The target, an Hpt domain-containing protein from Eubacteriales: MNINECYQAMGADYEEVFGRLRSERLITKFVLKFPGDPSFSQLQSTLEEKNVEEAFRAAHTLKGVAQNLGFTPLYEATATLTEVLRAGNLPEDDNMMNAVAKEYERTVAAIEQLNA

The starting design, a 65-residue minibinder: SLAEEFIIDLLKYFIEGARRGQFGPEAIRNALERARRSKVLGNPEIARLYSILRRELEEVERREQ

Predicted structure:
Amino acid sequence: MNINECYQAMGADYEEVFGRLRSERLITKFVLKFPGDPSFSQLQSTLEEKNVEEAFRAAHTLKGVAQNLGFTPLYEATATLTEVLRAGNLPEDDNMMNAVAKEYERTVAAIEQLNA
Amino acid sequence: SLAEEFIIDLLKYFIEGARRGQFGPEAIRNALERARRSKVLGNPEIARLYSILRRELEEVERREQ
Repeated sequence: MNINECYQAMGADYEEVFGRLRSERLITKFVLKFPGDPSFSQLQSTLEEKNVEEAFRAAHTLKGVAQNLGFTPLYEATATLTEVLRAGNLPEDDNMMNAVAKEYERTVAAIEQLNA
Repeated sequence: SLAEEFIIDLLKYFIEGARRGQFGPEAIRNALERARRSKVLGNPEIARLYSILRRELEEVERREQ
């Protein structure tokens, strides 16, 4: 699987990312590094602890990385949750976090097929 | 952090490309904007690279006048 197919598998648009970043080498490097980023696991644990402030920081970090790398479905799910947490609230149910988890898993599964 | 590593490599890439004439001013402005929106300019290495790329942009803009 090549980098374009990797982006398709996560539901994103490689041409859009390349248009911004201009380097397949740069994109590939950071796509491969993404599964090592701790912000998703930090978001999970801080939400379980009901620590709104730390959950916001984790969500904001994850959103920023997803935005920079063009992981559009993950970015959109994380952005929605980030706005609730920014307001100082926990989400009323698990729907937003489940959406983030779904897109995170889809993104990581696609990256694993890239065969670093 | 991954965000800081990404922005460092992005800025280095665009500095090198700007010096080689690979990018017009719009591409360089967009890279600077992404670095700024990532809110990592508190990192001294990033601040230095940002300043260098801004200077490259100014030189490209001057040559196009």

The site was largely helical, with a hydrophobic patch formed by target Leu21, Leu26, Phe30, Phe34, Val65 and Leu69. Around it lay the target's Asn68 and its basic Arg20, Arg22, Arg25, Lys29 and Lys33. The binder's first helix covered the patch, while the following loop and second helix met its edge. All structures and binding effects here were computed, and experiments might show otherwise.

Each round was compared with the reference, the best design up to that point. Residues belong to the binder unless assigned to the target.

## Round 1

The F6D, R34M, S38A variant should, by prediction, bind far less tightly than the starting reference. Phe6 had rested against target Leu21, Phe30, Asn68 and Leu69, while Arg34 and Ser38 hydrogen-bonded to that asparagine. No reliable binding mode remained. Burying aspartate among hydrophobic groups was probably costly, though the lost hydrogen bonds may have contributed.

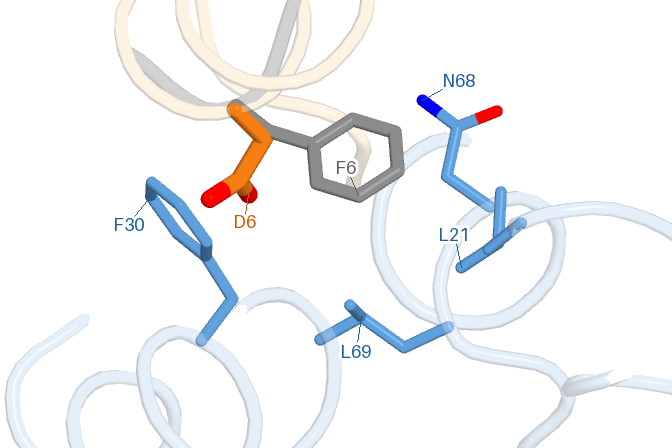
F6D overlaid on the reference pose (old side chain gray, new orange), with target Leu21, Phe30, Asn68 and Leu69 in blue. Each close-up shows one of several predicted models, with close polar atoms joined by dashes; the text goes by what most predictions agree on, which may be fewer bonds.

## Round 2

Once L2F, Q22M and F23Y were introduced, the predicted interaction weakened greatly. Phe2 kept leucine's contacts with target Phe30, Lys33, Phe34 and Asp37 and added Val65 and Leu69. In the loop, Met22 lost glutamine's marginal contact with target Arg22, and Tyr23 only grazed that arginine. Looser loop packing or crowding at position 2 may have been responsible.

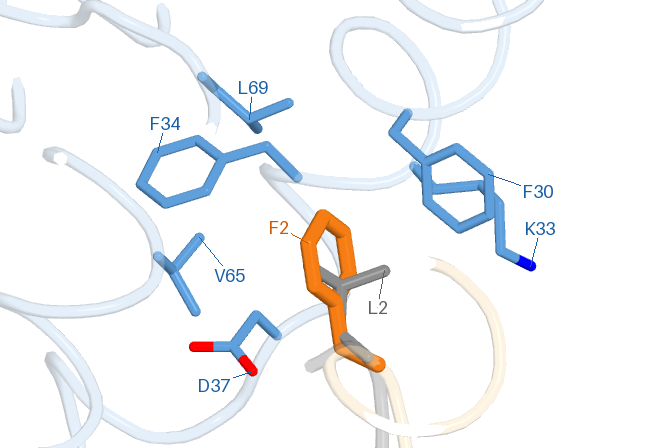
L2F beside target Phe30, Lys33, Phe34, Asp37, Val65 and Leu69.

## Round 3

F6Y, Y13H and F23G were expected to weaken binding severely. The binder could no longer be placed with confidence. Tyr6 added a hydroxyl to a ring that had faced the hydrophobic patch, and the other mutations replaced two rings that had lain against target Arg22.

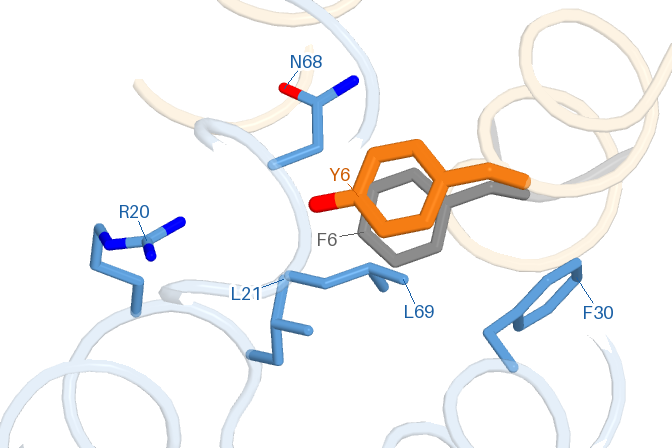
F6Y near target Leu21, Phe30, Asn68 and Leu69.

## Round 4

The D9I, L10E, Q22F variant was predicted to bind much less tightly than the reference. Asp9 had formed a salt bridge with target Lys29, Leu10 had contacted target Leu26, and Gln22 had been peripheral. The new pose was uncertain, but exchanging charged and hydrophobic character at positions 9 and 10 plausibly mismatched both.

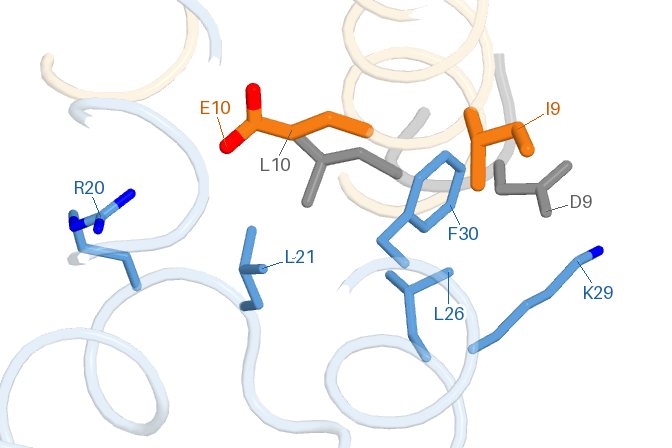
D9I and L10E near target Leu26, Lys29 and Phe30.

## Round 5

With L2A, D9A and F14V in place, the modelled interaction weakened sharply, leaving no dependable pose. All three shortened interface side chains on the first helix, including Phe14, which had covered target Leu21 and Arg22. Reduced packing and loss of the Asp9 salt bridge were likely causes.

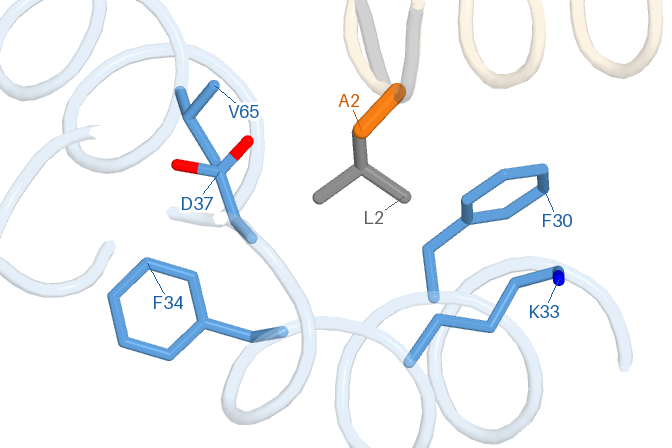
L2A overlaid on the reference pose, beside target Phe30, Lys33, Phe34 and Asp37.

## Round 6

Y13E, N30R and R34Q were expected to improve binding, and the variant became the reference. Tyr13 had contacted target Arg22 and Ser23, whereas Glu13 formed a salt bridge with target Arg25. Arg34 had sat close to the like-charged target Arg20, whereas neutral Gln34 hydrogen-bonded to it and to the side chain and backbone of target Asn68. Leu10 also reached target Leu21.

Better charge matching may explain the gain, although Arg30, replacing an asparagine with no steady contact, brought a new positive charge near target Arg20. No single mutation could be credited.

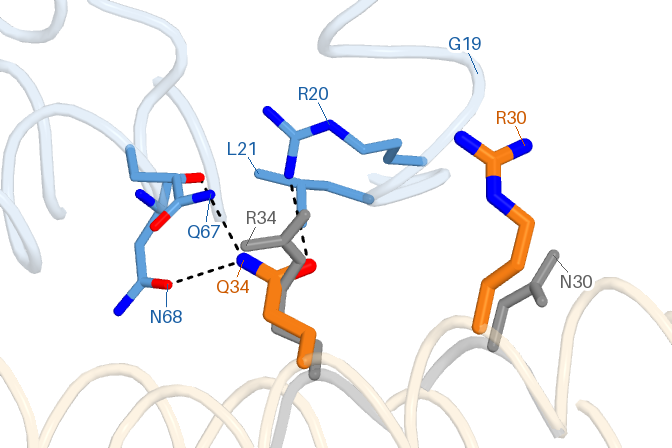
R34Q and N30R near target Arg20, Gln67 and Asn68.

## Round 7

The L10Q, F14Y variant should, as modelled, bind far less tightly than the new reference. Leu10 and Phe14 had both pressed against target Leu21. No trustworthy pose emerged, perhaps because both replacements brought polar groups to a nonpolar contact.

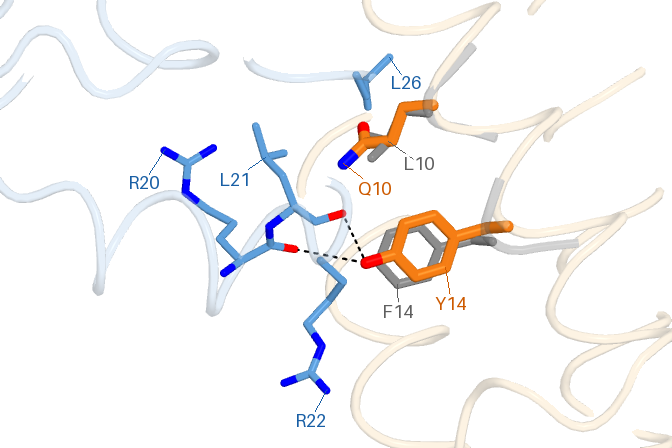
F14Y and L10Q beside target Leu21, Arg22 and Leu26.

## Round 8

Once L10H and F23L were introduced, the predicted interaction persisted essentially unaltered, and the reference was retained. His10 preserved contact with target Leu21 and Leu26, suggesting that its flat ring could stand in for leucine. Leu23 only brushed target Arg22, while Glu13 gained a hydrogen bond to target Ser23 and Gln34 settled against target Asn68.

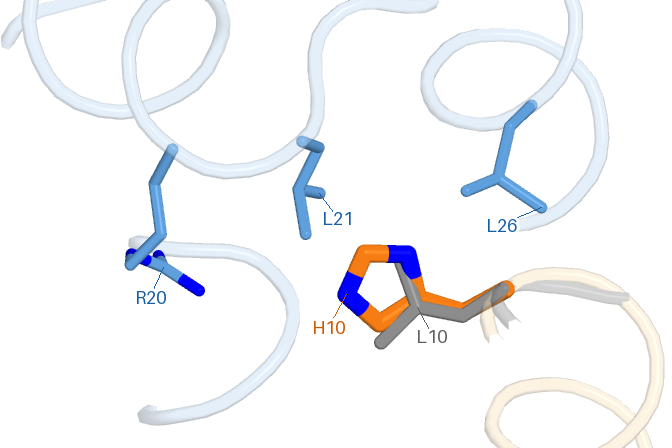
L10H beside target Arg20, Leu21 and Leu26.

## Round 9

F6Y and Q22W were expected to weaken binding greatly. As in round 3, a design with Tyr6 had no well-defined pose. The cost of stripping water from its hydroxyl would fit both results, but the bulky tryptophan in the loop could also have interfered.

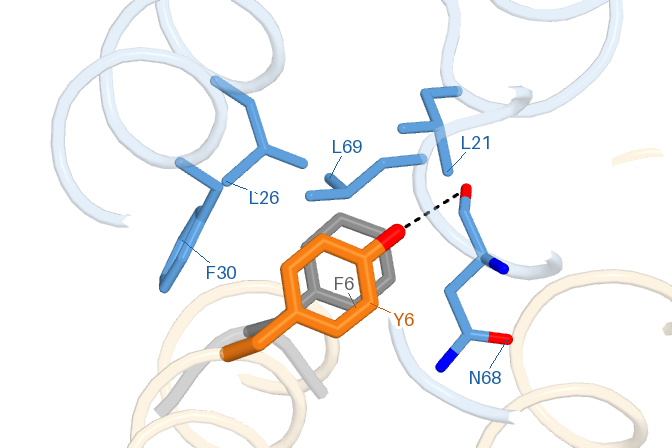
F6Y among target Leu21, Leu26, Phe30, Asn68 and Leu69.

## Round 10

The F23Q, Q34H variant was computed to bind much less tightly than the reference. Gln23 lost the phenylalanine's contact with target Arg22. His34 hydrogen-bonded to target Arg20 and Asn68 and touched Leu21, but lacked glutamine's bond to the target backbone. These losses may have outweighed the gains, which included contact between Leu2 and target Val65, though the contacts did not readily explain so large a drop.

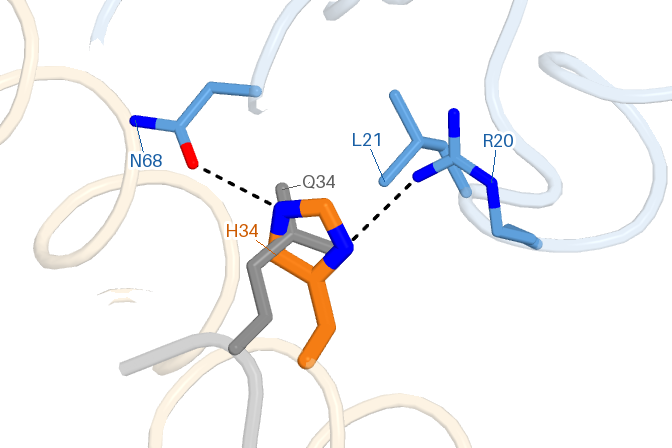
Q34H beside target Arg20, Leu21 and Asn68.

## Round 11

After F6D, R19K and S38I were introduced, the modelled interaction deteriorated badly and its geometry became uncertain. Arg19 had made no steady target contact. The likelier causes echoed round 1: a charge replaced Phe6, and position 38 lost the hydroxyl that had bonded to target Asn68.

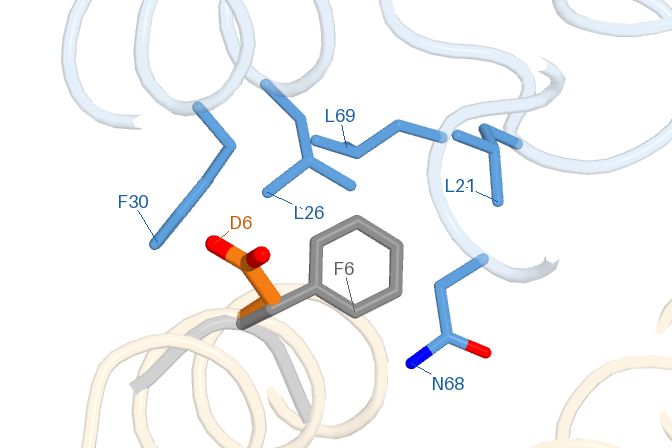
F6D overlaid on the reference pose, among target Leu21, Leu26, Phe30 and Leu69.

## Round 12

E5F, F23D and R30Y were expected to impair binding severely, and no credible pose was found. E5F removed the carboxylate paired with target Lys33, and F23D removed the ring lying on target Arg22. Any relief of repulsion between Arg30 and target Arg20 was apparently insufficient.

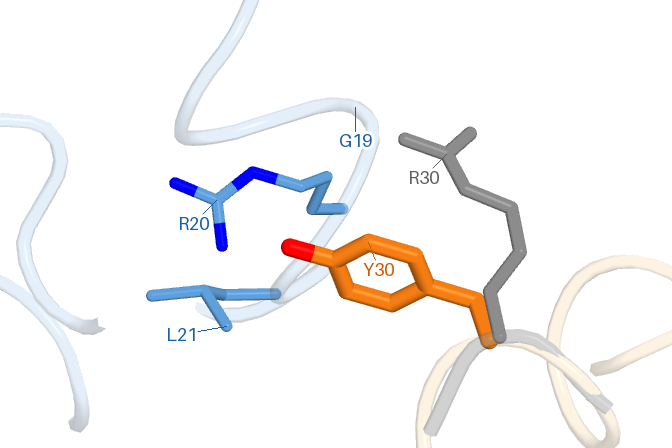
R30Y overlaid on the reference pose, near target Gly19, Arg20 and Leu21.

## Round 13

The E5Y, F6T, F14V variant should, by prediction, bind far more weakly than the reference. Its placement was unreliable. Small, branched side chains probably could not fill the space of the two phenylalanines around target Leu21, and tyrosine could not reproduce the Glu5 salt bridge.

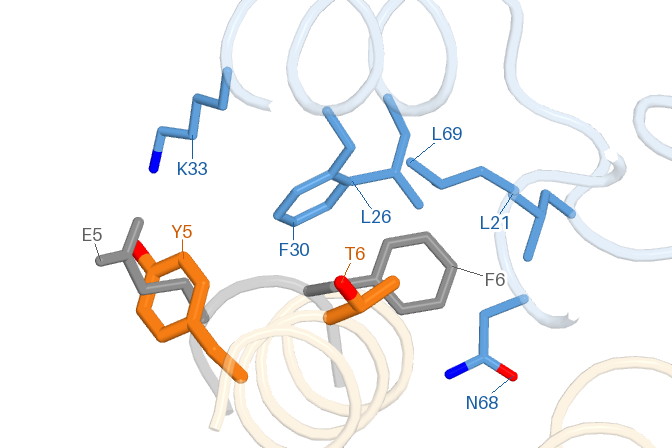
F6T and E5Y near target Leu21, Phe30, Lys33 and Leu69.

## Round 14

Once F6V and L10E were introduced, the computed interaction weakened drastically, with no settled pose. Phe6 and Leu10, one helical turn apart, had jointly covered target Leu21 and Leu26. Shrinking one and charging the other presumably disrupted this hydrophobic core.

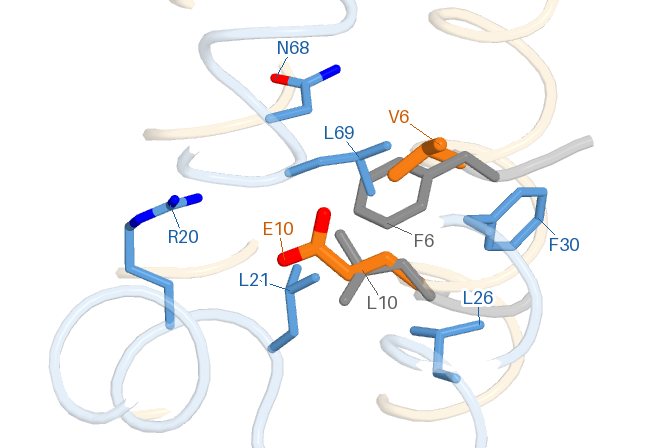
F6V and L10E near target Leu21, Leu26, Phe30 and Leu69.

## Round 15

F23D, R37N and S38H were expected to weaken binding greatly. Yet Asp23 formed a salt bridge with target Arg22, and His38 kept a hydrogen bond to target Asn68 while reaching Gly64. Position 37 lost a glancing contact with target Gln67, Leu10 left target Leu21, and Gln34 lost its bond to the target backbone. The larger histidine may have displaced the binder enough to spoil existing contacts.

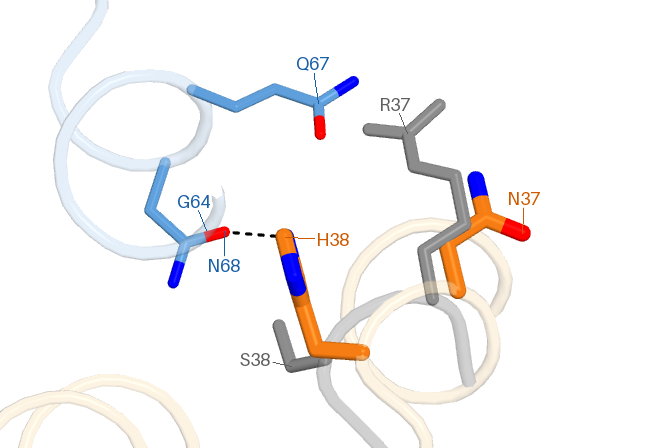
S38H and R37N beside target Gly64, Gln67 and Asn68.

## Round 16

The A3M, E61K variant was predicted to bind more tightly than the reference and replaced it. Ala3 had made no steady contact, but the longer, flexible Met3 reached target Gly64 and Val65. Gln34 gained packing against target Asn68 and lost its hydrogen bond to target Arg20. The extended hydrophobic contact was the likeliest benefit, although an indirect effect of Lys61, off the interface on the third helix, could not be excluded.

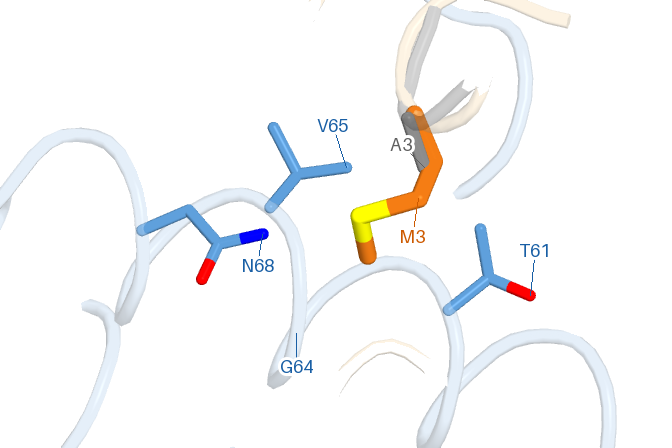
A3M beside target Thr61, Gly64, Val65 and Asn68.

## Round 17

Once Q34I, K39G and E64A were introduced, the predicted interaction strengthened, and all three were kept. Ile34 gave up glutamine's hydrogen bonds to target Asn68 and only skimmed target Arg20, Leu21 and Asn68. Positions 39, in a loop, and 64, on the third helix, made no steady target contact before or after. The contacts did not explain the improvement.

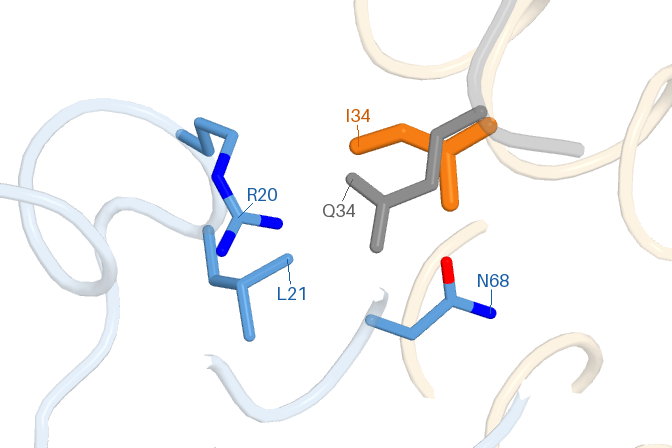
Q34I near target Arg20, Leu21 and Asn68.

## The resulting design

The best design overall came from round 17: SLMEEFIIDLLKEFIEGARRGQFGPEAIRRALEIARRSGVLGNPEIARLYSILRRELEEVKRRAQ

It carried A3M, Y13E, N30R, R34I, K39G, E61K and E64A. Its interface was modelled with confidence, and it was predicted to bind far better than the start.

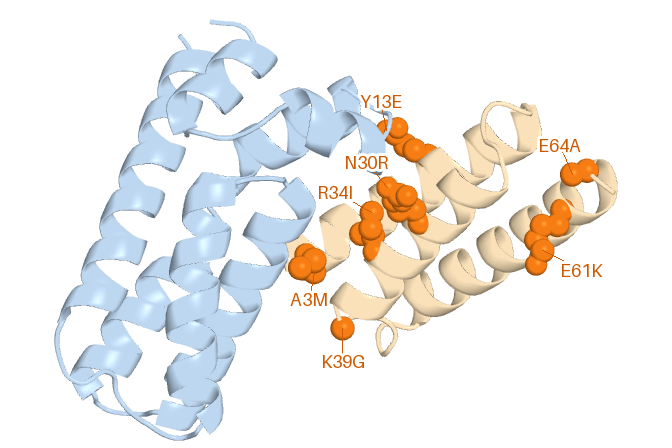
The final complex, with the target pale blue, the binder pale orange and side chains that differ from the start as orange spheres.

The predictions favored a first helix with a hydrophobic face: Phe6 in the middle of the target's patch, Leu2, Leu10 and Phe14 alongside, and Met3 extending to target Gly64 and Val65. Histidine also appeared tolerable at position 10. Acidic flanks suited the basic rim, with Glu5, Asp9 and Glu13 pairing with target Lys33, Lys29 and Arg25, respectively. Phe23 lay against target Arg22, while Arg37 and the small Ser38 hydrogen-bonded to target Asn68. The better designs had a neutral residue at position 34, where hydrogen bonding was dispensable.

The predictions disfavored designs with smaller or more polar residues at positions 6 and 14, glutamate or glutamine at 10, no acid at 5 or 9, or a replacement for Leu2 or Ser38. Because mutations always came in groups, these preferences remain inferences. Together they favor preserving the hydrophobic core and its flanking salt bridges while adding contact at the edges.